Antibody binding to ribosomal protein eL38

The target is eL38, a protein of the large ribosomal subunit of Theileria parva. The site spans two helices and a loop leading into a strand near the C-terminus.

Target sequence: MPKELKELKDYLSVLKRPDARSVVVYKKKSKGGLLSTKFKVRCSRYLYTFSVPNQVKAAKVEATIPSHLEKKVITNKKN

Starting antibody Fv: VH: EVQLVQSGAEVKKPGESLKISCKGSGYDFAFYEMGWVRQMPGKGLEWMGIIMQALSFIRYSPSFQGQVTISADKSITTAYLQWSSLKASDTAMYYCARHSGSVGFDYWGQGTLVTVSS VL: DIVMTQTPLSSPVTLGQPASISCRSSQSLLRLNETNNLSWLQQRPGQPPRLLIYDVSNLASGVPDRFSGSGAGTDFTLKISRVEAEDVGVYYCMQRRRGTTTFGGGTKVEIK

The predicted pose of the binder on its target:
């Protein structure tokens, strides 16, 4: 069941959960070359999504993913 | 620019306490892990543990669990490594290193030499 | 825990000649997290370690392109295409799995 996270503090709260297992960094590239990035945190019951449209902020969020969580990066170009 | 500046060299006797520091600057300190690494004289690198203030996480290597205390104060962007009772075998160089989820341990402090001798 | 084994322990090299350093993990790094979290560090004499390569083959900022990394699974290699005097030091491989970091034992590169 996906859940949308609106603020950085909500995303960090989910990362703190003992049942947080992995983060999928989903990068979607538009035809204009702009990246939109979603951070999908898998927990036992829910998949939490934190959408970061600003590329600079998204790079910072990716750099702060803690080392104990498994990370997978997926880049998906759109025509 | 990112900088990690460690406290100065220490000469101690067995049984004394010690707290060494690593001040980070040029980045958002609380949101990056800070790791501690030991290098005994003439030896390789040993990971001791990490702290991330924003997540209130502290993790120790099994070899160092119960041997040291890792802490931080985000208000002064400083991480700490602490012994309650030093042993001669604690003589080593100690490094702090910032961990980025993107690239790994990308910035290192200059090291703090700790010498423990009678 | 994952053990990282480096060979050789020492690599004396003539200036301008290549050097090759091997790192083996006791477990596949691919199977653990779908990424090879294998890095290489350089420690010049009297200096702190410096990140050279991350994710097997990506050069860190400011690292010259005479350094390259390769490998997958359990076997990884760092190559220096033409050794320069500034490349003297000890090289460590490093892996990170679920917040646990292990280093290889190190390989000393020196000019003969």

Binder residues carry H: or L: for the heavy or light chain, and target residues have no prefix. Numbering is sequential along each chain. Every structure here, and every gain, loss or neutral effect, is a computational estimate rather than a measurement. Each variant is built on and compared with the incumbent, the best design so far.

Variant 1 is H:Phe31Ile + L:Glu34Tyr + L:Arg98Tyr. Initially, H:Phe31 rests against Leu12 and Thr64, L:Glu34 contacts Lys72, and L:Arg98 forms a salt bridge with Glu70. Predicted affinity decreases sharply, and the starting design stays. No reliable pose emerges, so contacts cannot show whether the lost ring, the lost charges or the added tyrosines are responsible.

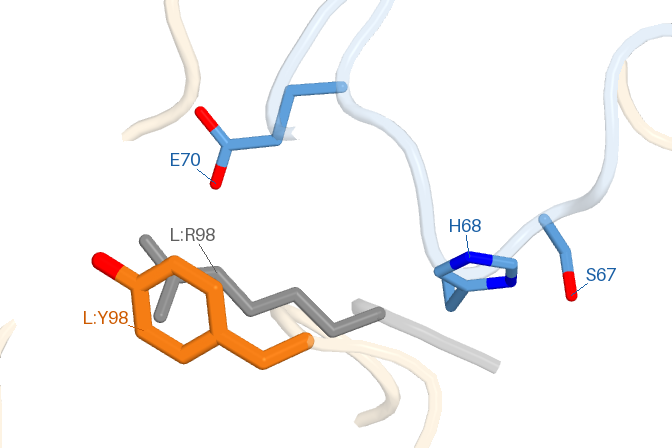
L:Arg98Tyr, with the old side chain in gray, the new one in orange, and target residues Ser67, His68 and Glu70 in blue. The close-ups each come from a single predicted structure, whose polar contacts are dashed; the discussion ignores those that don't recur across predictions.

Variant 2 is H:Glu33Val + H:Leu55Arg. H:Glu33 lies against Pro66 and hydrogen-bonds to the backbone and side chain of Ser67, while H:Leu55 sits among Leu12, Leu15, Lys16 and Pro66. The pair is predicted to be strongly deleterious, and the binder cannot be placed with confidence. Valine cannot make those side-chain hydrogen bonds, and arginine brings charge to a largely nonpolar patch; either could matter.

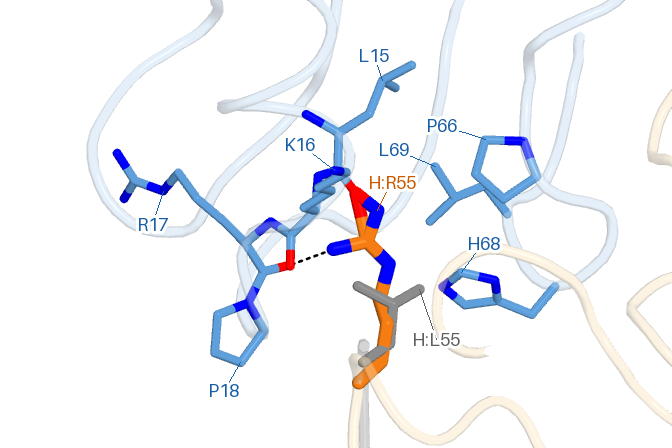
H:Leu55Arg near Leu15, Lys16 and Pro66, with the old binder laid onto the new pose.

Variant 3 combines H:Phe57Asn + L:Leu32Tyr + L:Arg96Tyr. H:Phe57 contacts His68, L:Leu32 grazes Glu70, and L:Arg96 touches Ser67. Predicted affinity is essentially unchanged, so the mutations are dropped. In a shifted pose, L:Tyr32 hydrogen-bonds to Lys72, but the other two positions lose their hold and the H:Asp28 salt bridge to Lys60 breaks. Gains and losses seem to cancel.

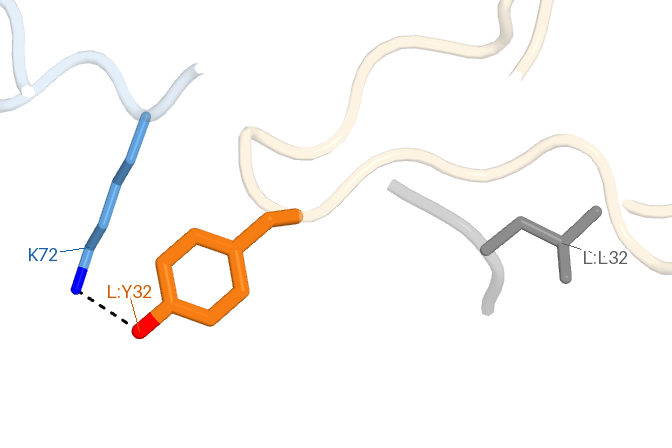
L:Leu32Tyr beside Lys72, with the old binder superimposed on the new pose.

Variant 4, H:Glu33Trp + H:Arg59Phe + L:Arg98His, replaces partners of Ser67, His68 and Glu70, respectively. The modelled interaction gets much weaker, with no dependable pose. Tryptophan may be too bulky beside the target loop, although its effect cannot be separated from the removal of two arginines.

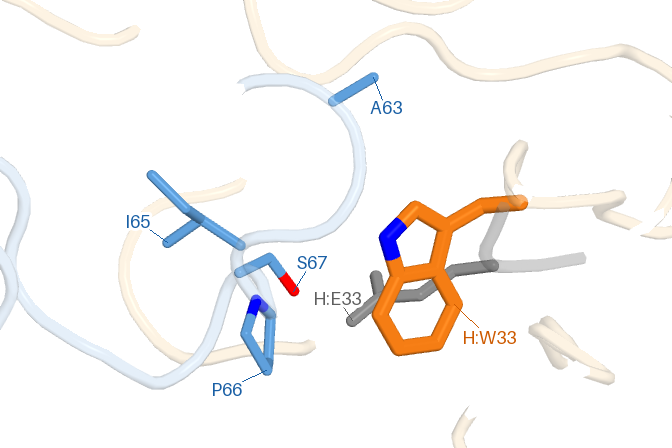
H:Glu33Trp with Ala63, Ile65, Pro66 and Ser67.

Variant 5 is H:Asp28Gln + L:Thr35Gln. The aspartate pairs with Lys60, and the threonine only brushes Lys71. The combination is predicted to be neutral and is not kept. H:Gln28 makes no lasting contact, whereas the longer L:Gln35 reaches Lys71 and Lys72 and hydrogen-bonds to the Lys71 backbone, perhaps compensating for the lost salt bridge.

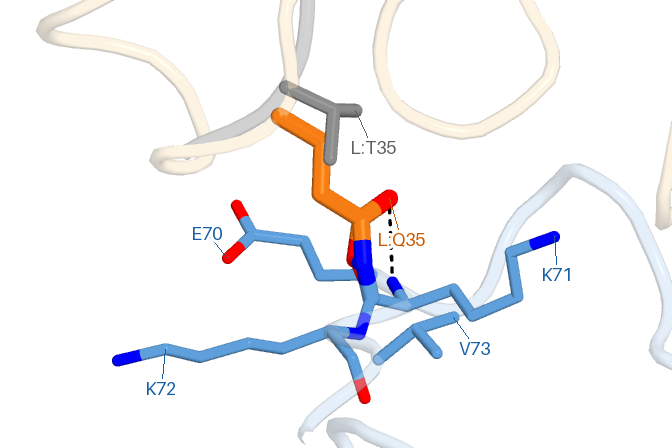
L:Thr35Gln alongside Glu70, Lys71, Lys72 and Val73.

Variant 6 is H:Glu33Lys + L:Glu34Trp + L:Gly99Ser. H:Glu33 and the backbone of L:Gly99 both hydrogen-bond to Ser67, and L:Glu34 touches Lys72. These mutations are predicted to destabilize the complex severely, leaving no trustworthy pose. Disturbing two partners of Ser67, one by charge reversal, is a plausible cause.

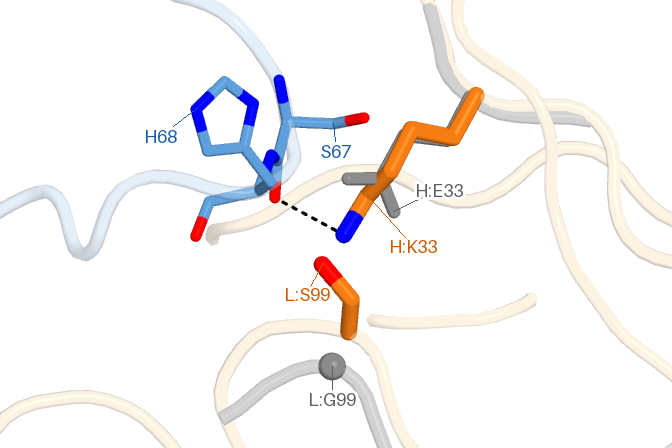
H:Glu33Lys and L:Gly99Ser near Ser67 and His68, with the old binder overlaid on the new pose.

Variant 7, H:Glu33Gln + L:Arg98Tyr, again changes the glutamate bonded to Ser67 and the arginine paired with Glu70. Predicted affinity holds steady, and the incumbent remains. H:Gln33 hydrogen-bonds to the backbones of Ala63, Ile65 and Ser67, while L:Tyr98 scarcely reaches Glu70. Glutamine resembles glutamate in shape, suggesting that size and hydrogen bonding matter more here than charge. L:Arg98Tyr also now looks unlikely to explain variant 1 by itself.

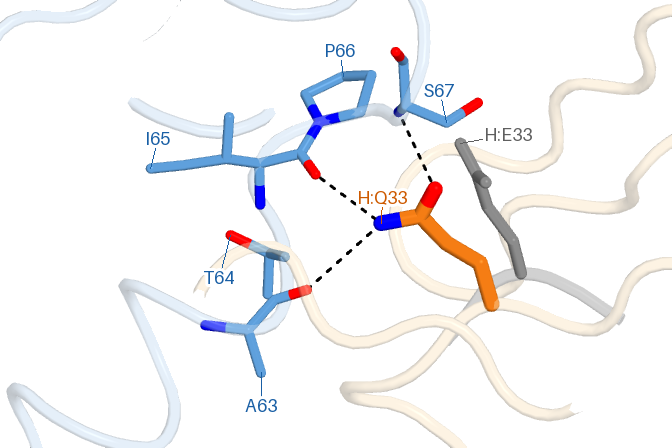
H:Glu33Gln with the target segment from Ala63 to Ser67.

Variant 8 is H:Tyr32Ser + H:Phe57Leu + H:Ser102Asp. H:Tyr32 lies against Ala63 and Thr64, H:Phe57 meets His68, and H:Ser102 skims Ala59, Glu62, Ala63 and Lys71. The modelled interaction gets slightly stronger, making this the incumbent. H:Ser32 loses contact, H:Leu57 meets Pro66, and H:Asp102 just reaches Lys71. The pose shifts: H:Asp28 leaves Lys60, L:Arg97 forms a salt bridge with Glu70, and the backbones of H:Leu55 and L:Leu32 bond to Lys16 and Glu70, respectively. The small gain may come from this repositioning.

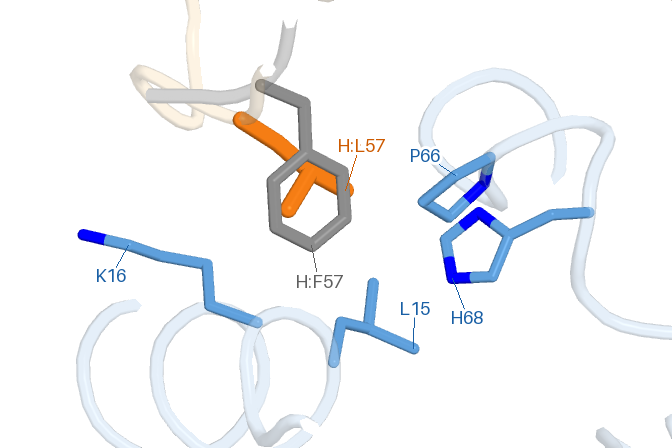
H:Phe57Leu among Leu15, Lys16, Pro66 and His68.

Variant 9 is H:His99Asp + L:Arg31Tyr. In the incumbent, the histidine contacts Ser67 and the arginine contacts Glu70. The pair is predicted to impair binding greatly, and no convincing pose is found. Both mutations make the binder more negative, which may be unfavorable near Glu70.

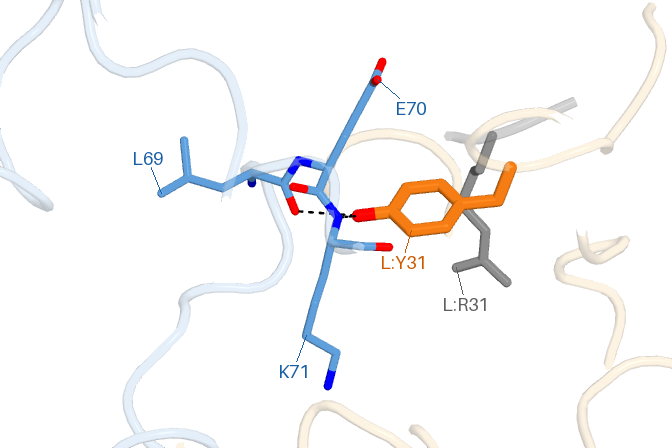
L:Arg31Tyr beside Leu69, Glu70 and Lys71.

Variant 10, L:Arg31Asn + L:Arg97Leu + L:Arg98Gly, replaces three arginines that contact Glu70, the latter two through salt bridges. Predicted affinity decreases. None of the replacements engages Glu70 firmly, and new hydrogen bonds from H:Arg59 to Ser67 and His68 apparently fail to compensate. Removing so much positive charge around a carboxylate is the likely cost.

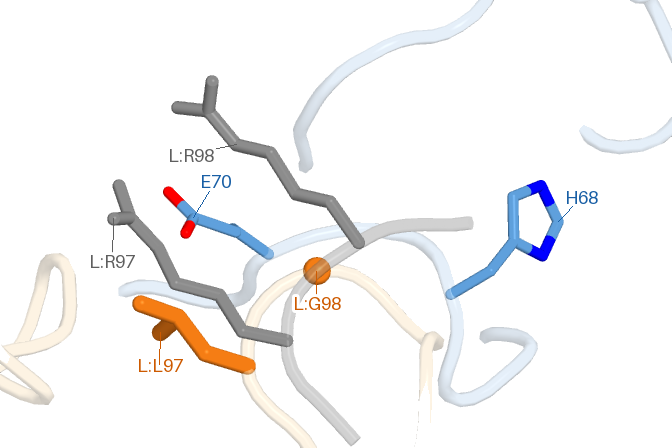
L:Arg98Gly and L:Arg97Leu with His68 and Glu70.

Variant 11 is H:Leu55Val + L:Arg98Thr. The leucine touches Leu12, Lys16 and Pro66, and the arginine pairs with Glu70. The modelled interaction is about as strong as before, and neither mutation is retained. H:Val55 keeps the backbone hydrogen bond to Lys16 and now contacts Thr64, while L:Thr98 only grazes His68. A smaller nonpolar residue thus seems acceptable at H:55, and this salt bridge appears dispensable.

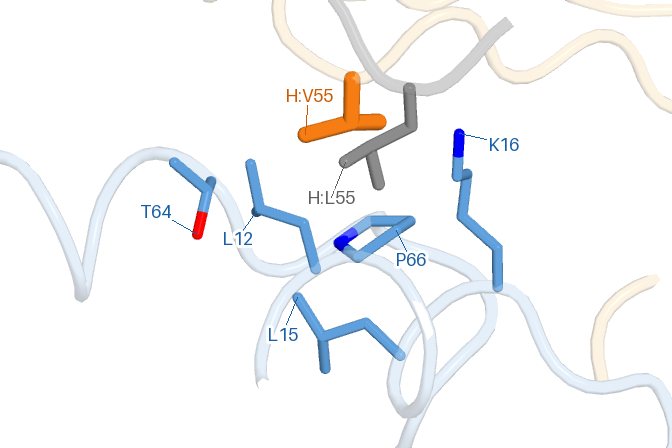
H:Leu55Val with Leu12, Leu15, Lys16, Thr64 and Pro66.

Variant 12 is H:Met52Tyr + H:Leu57Trp. Both old residues touch Pro66, and the methionine also meets Thr64. The predicted effect is neutral, so the incumbent stands. H:Tyr52 hydrogen-bonds to His68, and H:Trp57 spreads across Leu12, Leu15, Lys16 and Pro66. However, H:Leu55 loses its Leu12 contact and its bond to Lys16, so the tryptophan may mostly take over surface already in use.

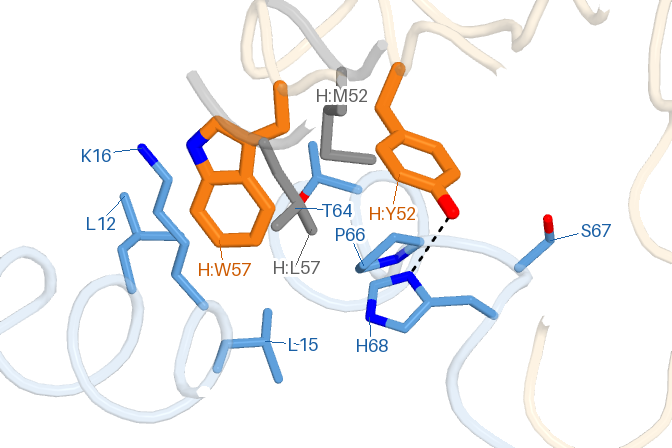
H:Leu57Trp and H:Met52Tyr near Leu12, Leu15, Lys16, Pro66 and His68.

Variant 13 is H:Met52Ile + H:Ala54Ile. The methionine lies against Thr64 and Pro66, and the alanine has no consistent contact. The pair is predicted to improve binding and is carried forward. H:Ile52 contacts Pro66 and His68, while H:Ile54 takes over Thr64. Two branched nonpolar side chains probably cover this surface better than one flexible methionine, though neither can be credited alone.

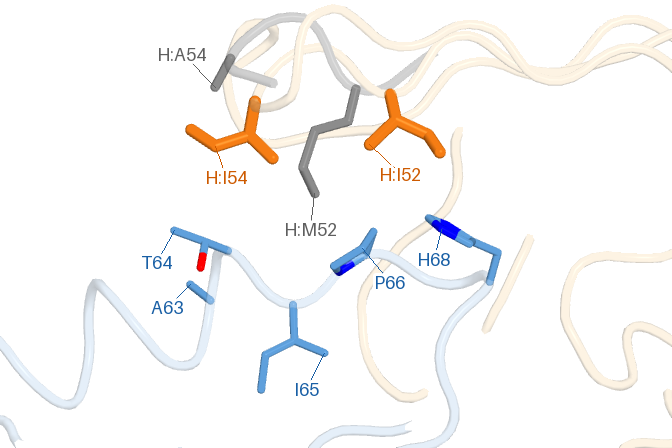
H:Met52Ile and H:Ala54Ile with Thr64, Pro66 and His68.

Variant 14 is H:Ile52Arg + H:Ser100Leu + H:Val103Ile. Of the old residues, only H:Ile52 steadily touches the target, at Pro66 and His68. Predicted affinity hardly moves, and the variant is set aside. H:Arg52 keeps the Pro66 contact and bonds to the backbones of Ala63 and Thr64, while the other two remain unengaged. H:Leu55 loses its Leu15 contact and its bond to Lys16, possibly offsetting the gain.

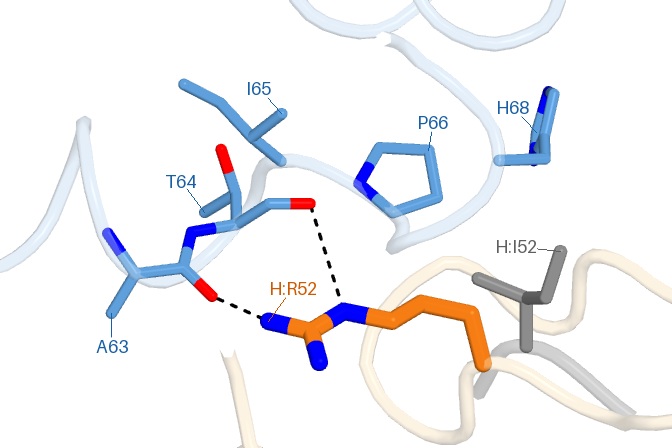
H:Ile52Arg near Ala63, Thr64, Pro66 and His68.

Variant 15 is H:Ser100Asp + L:Arg31Asn + L:Thr35Asn. L:Arg31 contacts Glu70, and the other two have no regular partner. The set is predicted to be neutral and is not adopted. L:Asn31 only brushes Glu70, and the other replacements stay out of contact. L:Arg98 now lies against Glu70, perhaps standing in for the missing arginine.

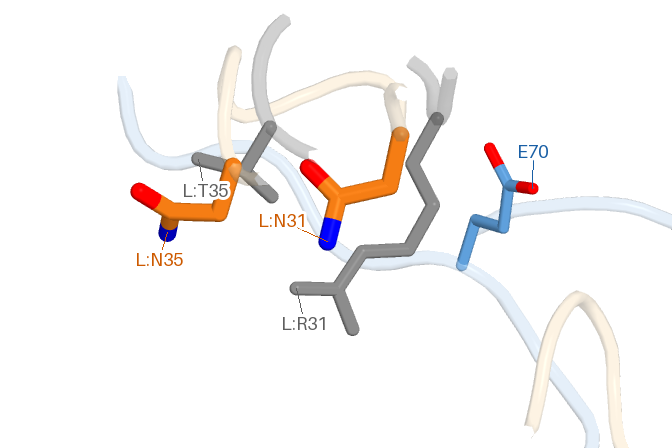
L:Arg31Asn and L:Thr35Asn with Glu70.

Variant 16 is L:Arg31Lys + L:Arg98Tyr. In the incumbent, the first arginine rests on Glu70, while the second merely skims His68 and Glu70. The modelled complex is about equally stable, so nothing is carried forward. Lysine preserves both the charge and the contact, and tyrosine remains peripheral, which probably explains the result.

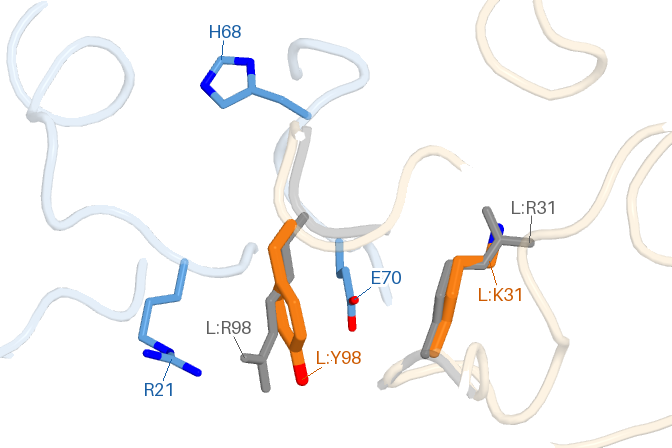
L:Arg98Tyr and L:Arg31Lys with target residues Arg21, His68 and Glu70.

Variant 17, H:Ser32Tyr + H:Leu57Gln, restores the starting tyrosine in place of an unengaged serine and replaces a leucine that touches Lys16. Predicted affinity increases, and both mutations join the incumbent. H:Gln57 hydrogen-bonds to the Lys16 backbone, which a leucine side chain cannot do. That bond is the likeliest explanation, but H:Tyr32, despite making no stable contact, could help shape its own loop.

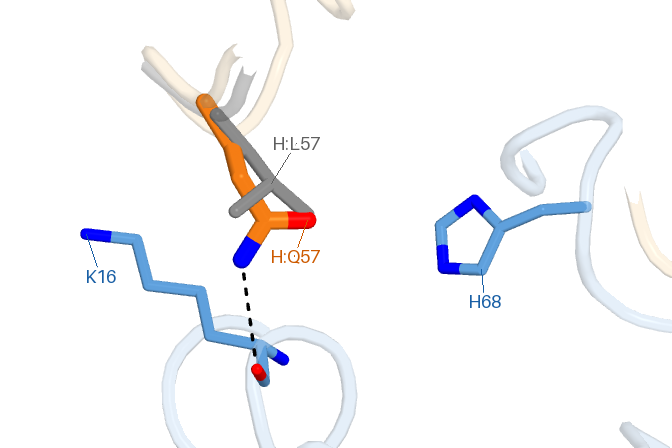
H:Leu57Gln with Lys16 and His68.

Variant 18 is H:Gly101Arg + L:Glu34Gly + L:Arg97Leu. The first two positions lack persistent contacts in the incumbent, while L:Arg97 pairs with Glu70. Predicted binding is much the same, and the incumbent stays. H:Arg101 hydrogen-bonds to the backbones of Ile65, Pro66 and Leu69, but the L:Arg97 salt bridge disappears, suggesting an even trade.

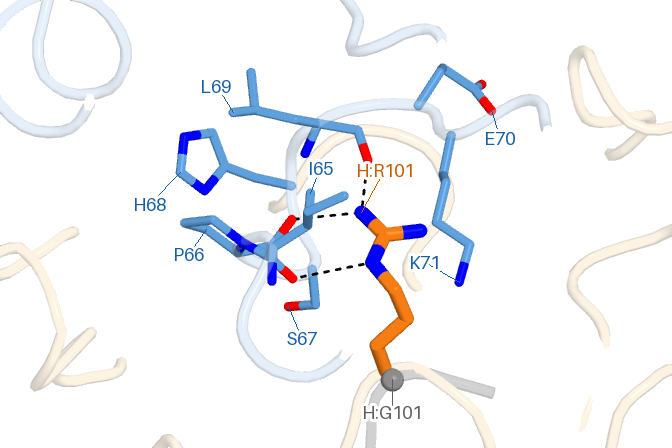
H:Gly101Arg with the target segment from Ile65 to Lys71.

The best design overall is variant 17, which differs from the start by H:Met52Ile + H:Ala54Ile + H:Phe57Gln + H:Ser102Asp. Its predicted binding is far better than that of the starting design, although confidence in the modelled interface is only moderate.

Final sequence: VH: EVQLVQSGAEVKKPGESLKISCKGSGYDFAFYEMGWVRQMPGKGLEWMGIIIQILSQIRYSPSFQGQVTISADKSITTAYLQWSSLKASDTAMYYCARHSGDVGFDYWGQGTLVTVSS VL: DIVMTQTPLSSPVTLGQPASISCRSSQSLLRLNETNNLSWLQQRPGQPPRLLIYDVSNLASGVPDRFSGSGAGTDFTLKISRVEAEDVGVYYCMQRRRGTTTFGGGTKVEIK

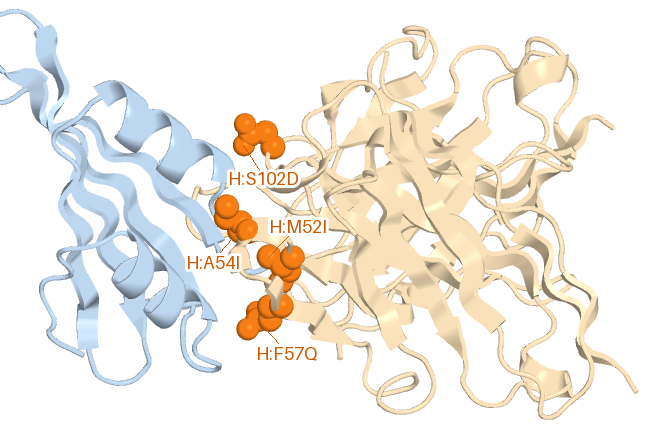
The whole final complex, with the target in pale blue, the binder in pale orange and side chains that differ from the start as orange spheres.

Against this target, the predictions favor a second heavy-chain binding loop with medium-sized nonpolar side chains: H:Ile52 on Pro66 and His68, H:Ile54 joining H:Phe31 on Thr64, and H:Leu55 among Leu12, Leu15, Lys16 and Pro66. Around that patch they favor polar partners, with H:Gln57 bonding to the Lys16 backbone, H:Arg59 to His68 and H:Asp102 pairing with Lys71. Ser67 appears to need glutamate or glutamine at H:33, supported by H:His99 and L:Arg96. Glu70 is met by positive side chains at L:31 and L:97 and by the L:Leu32 backbone.

The predictions argue against valine, tryptophan or lysine at H:33, arginine at H:55, and the pair H:His99Asp + L:Arg31Tyr, though none of these mutations is tested alone. Variants lacking one arginine near Glu70 can be neutral, but removing all three is predicted to impair binding. Larger side chains and extra hydrogen bonds bring no predicted benefit by themselves, so each new contact should be weighed against those it displaces.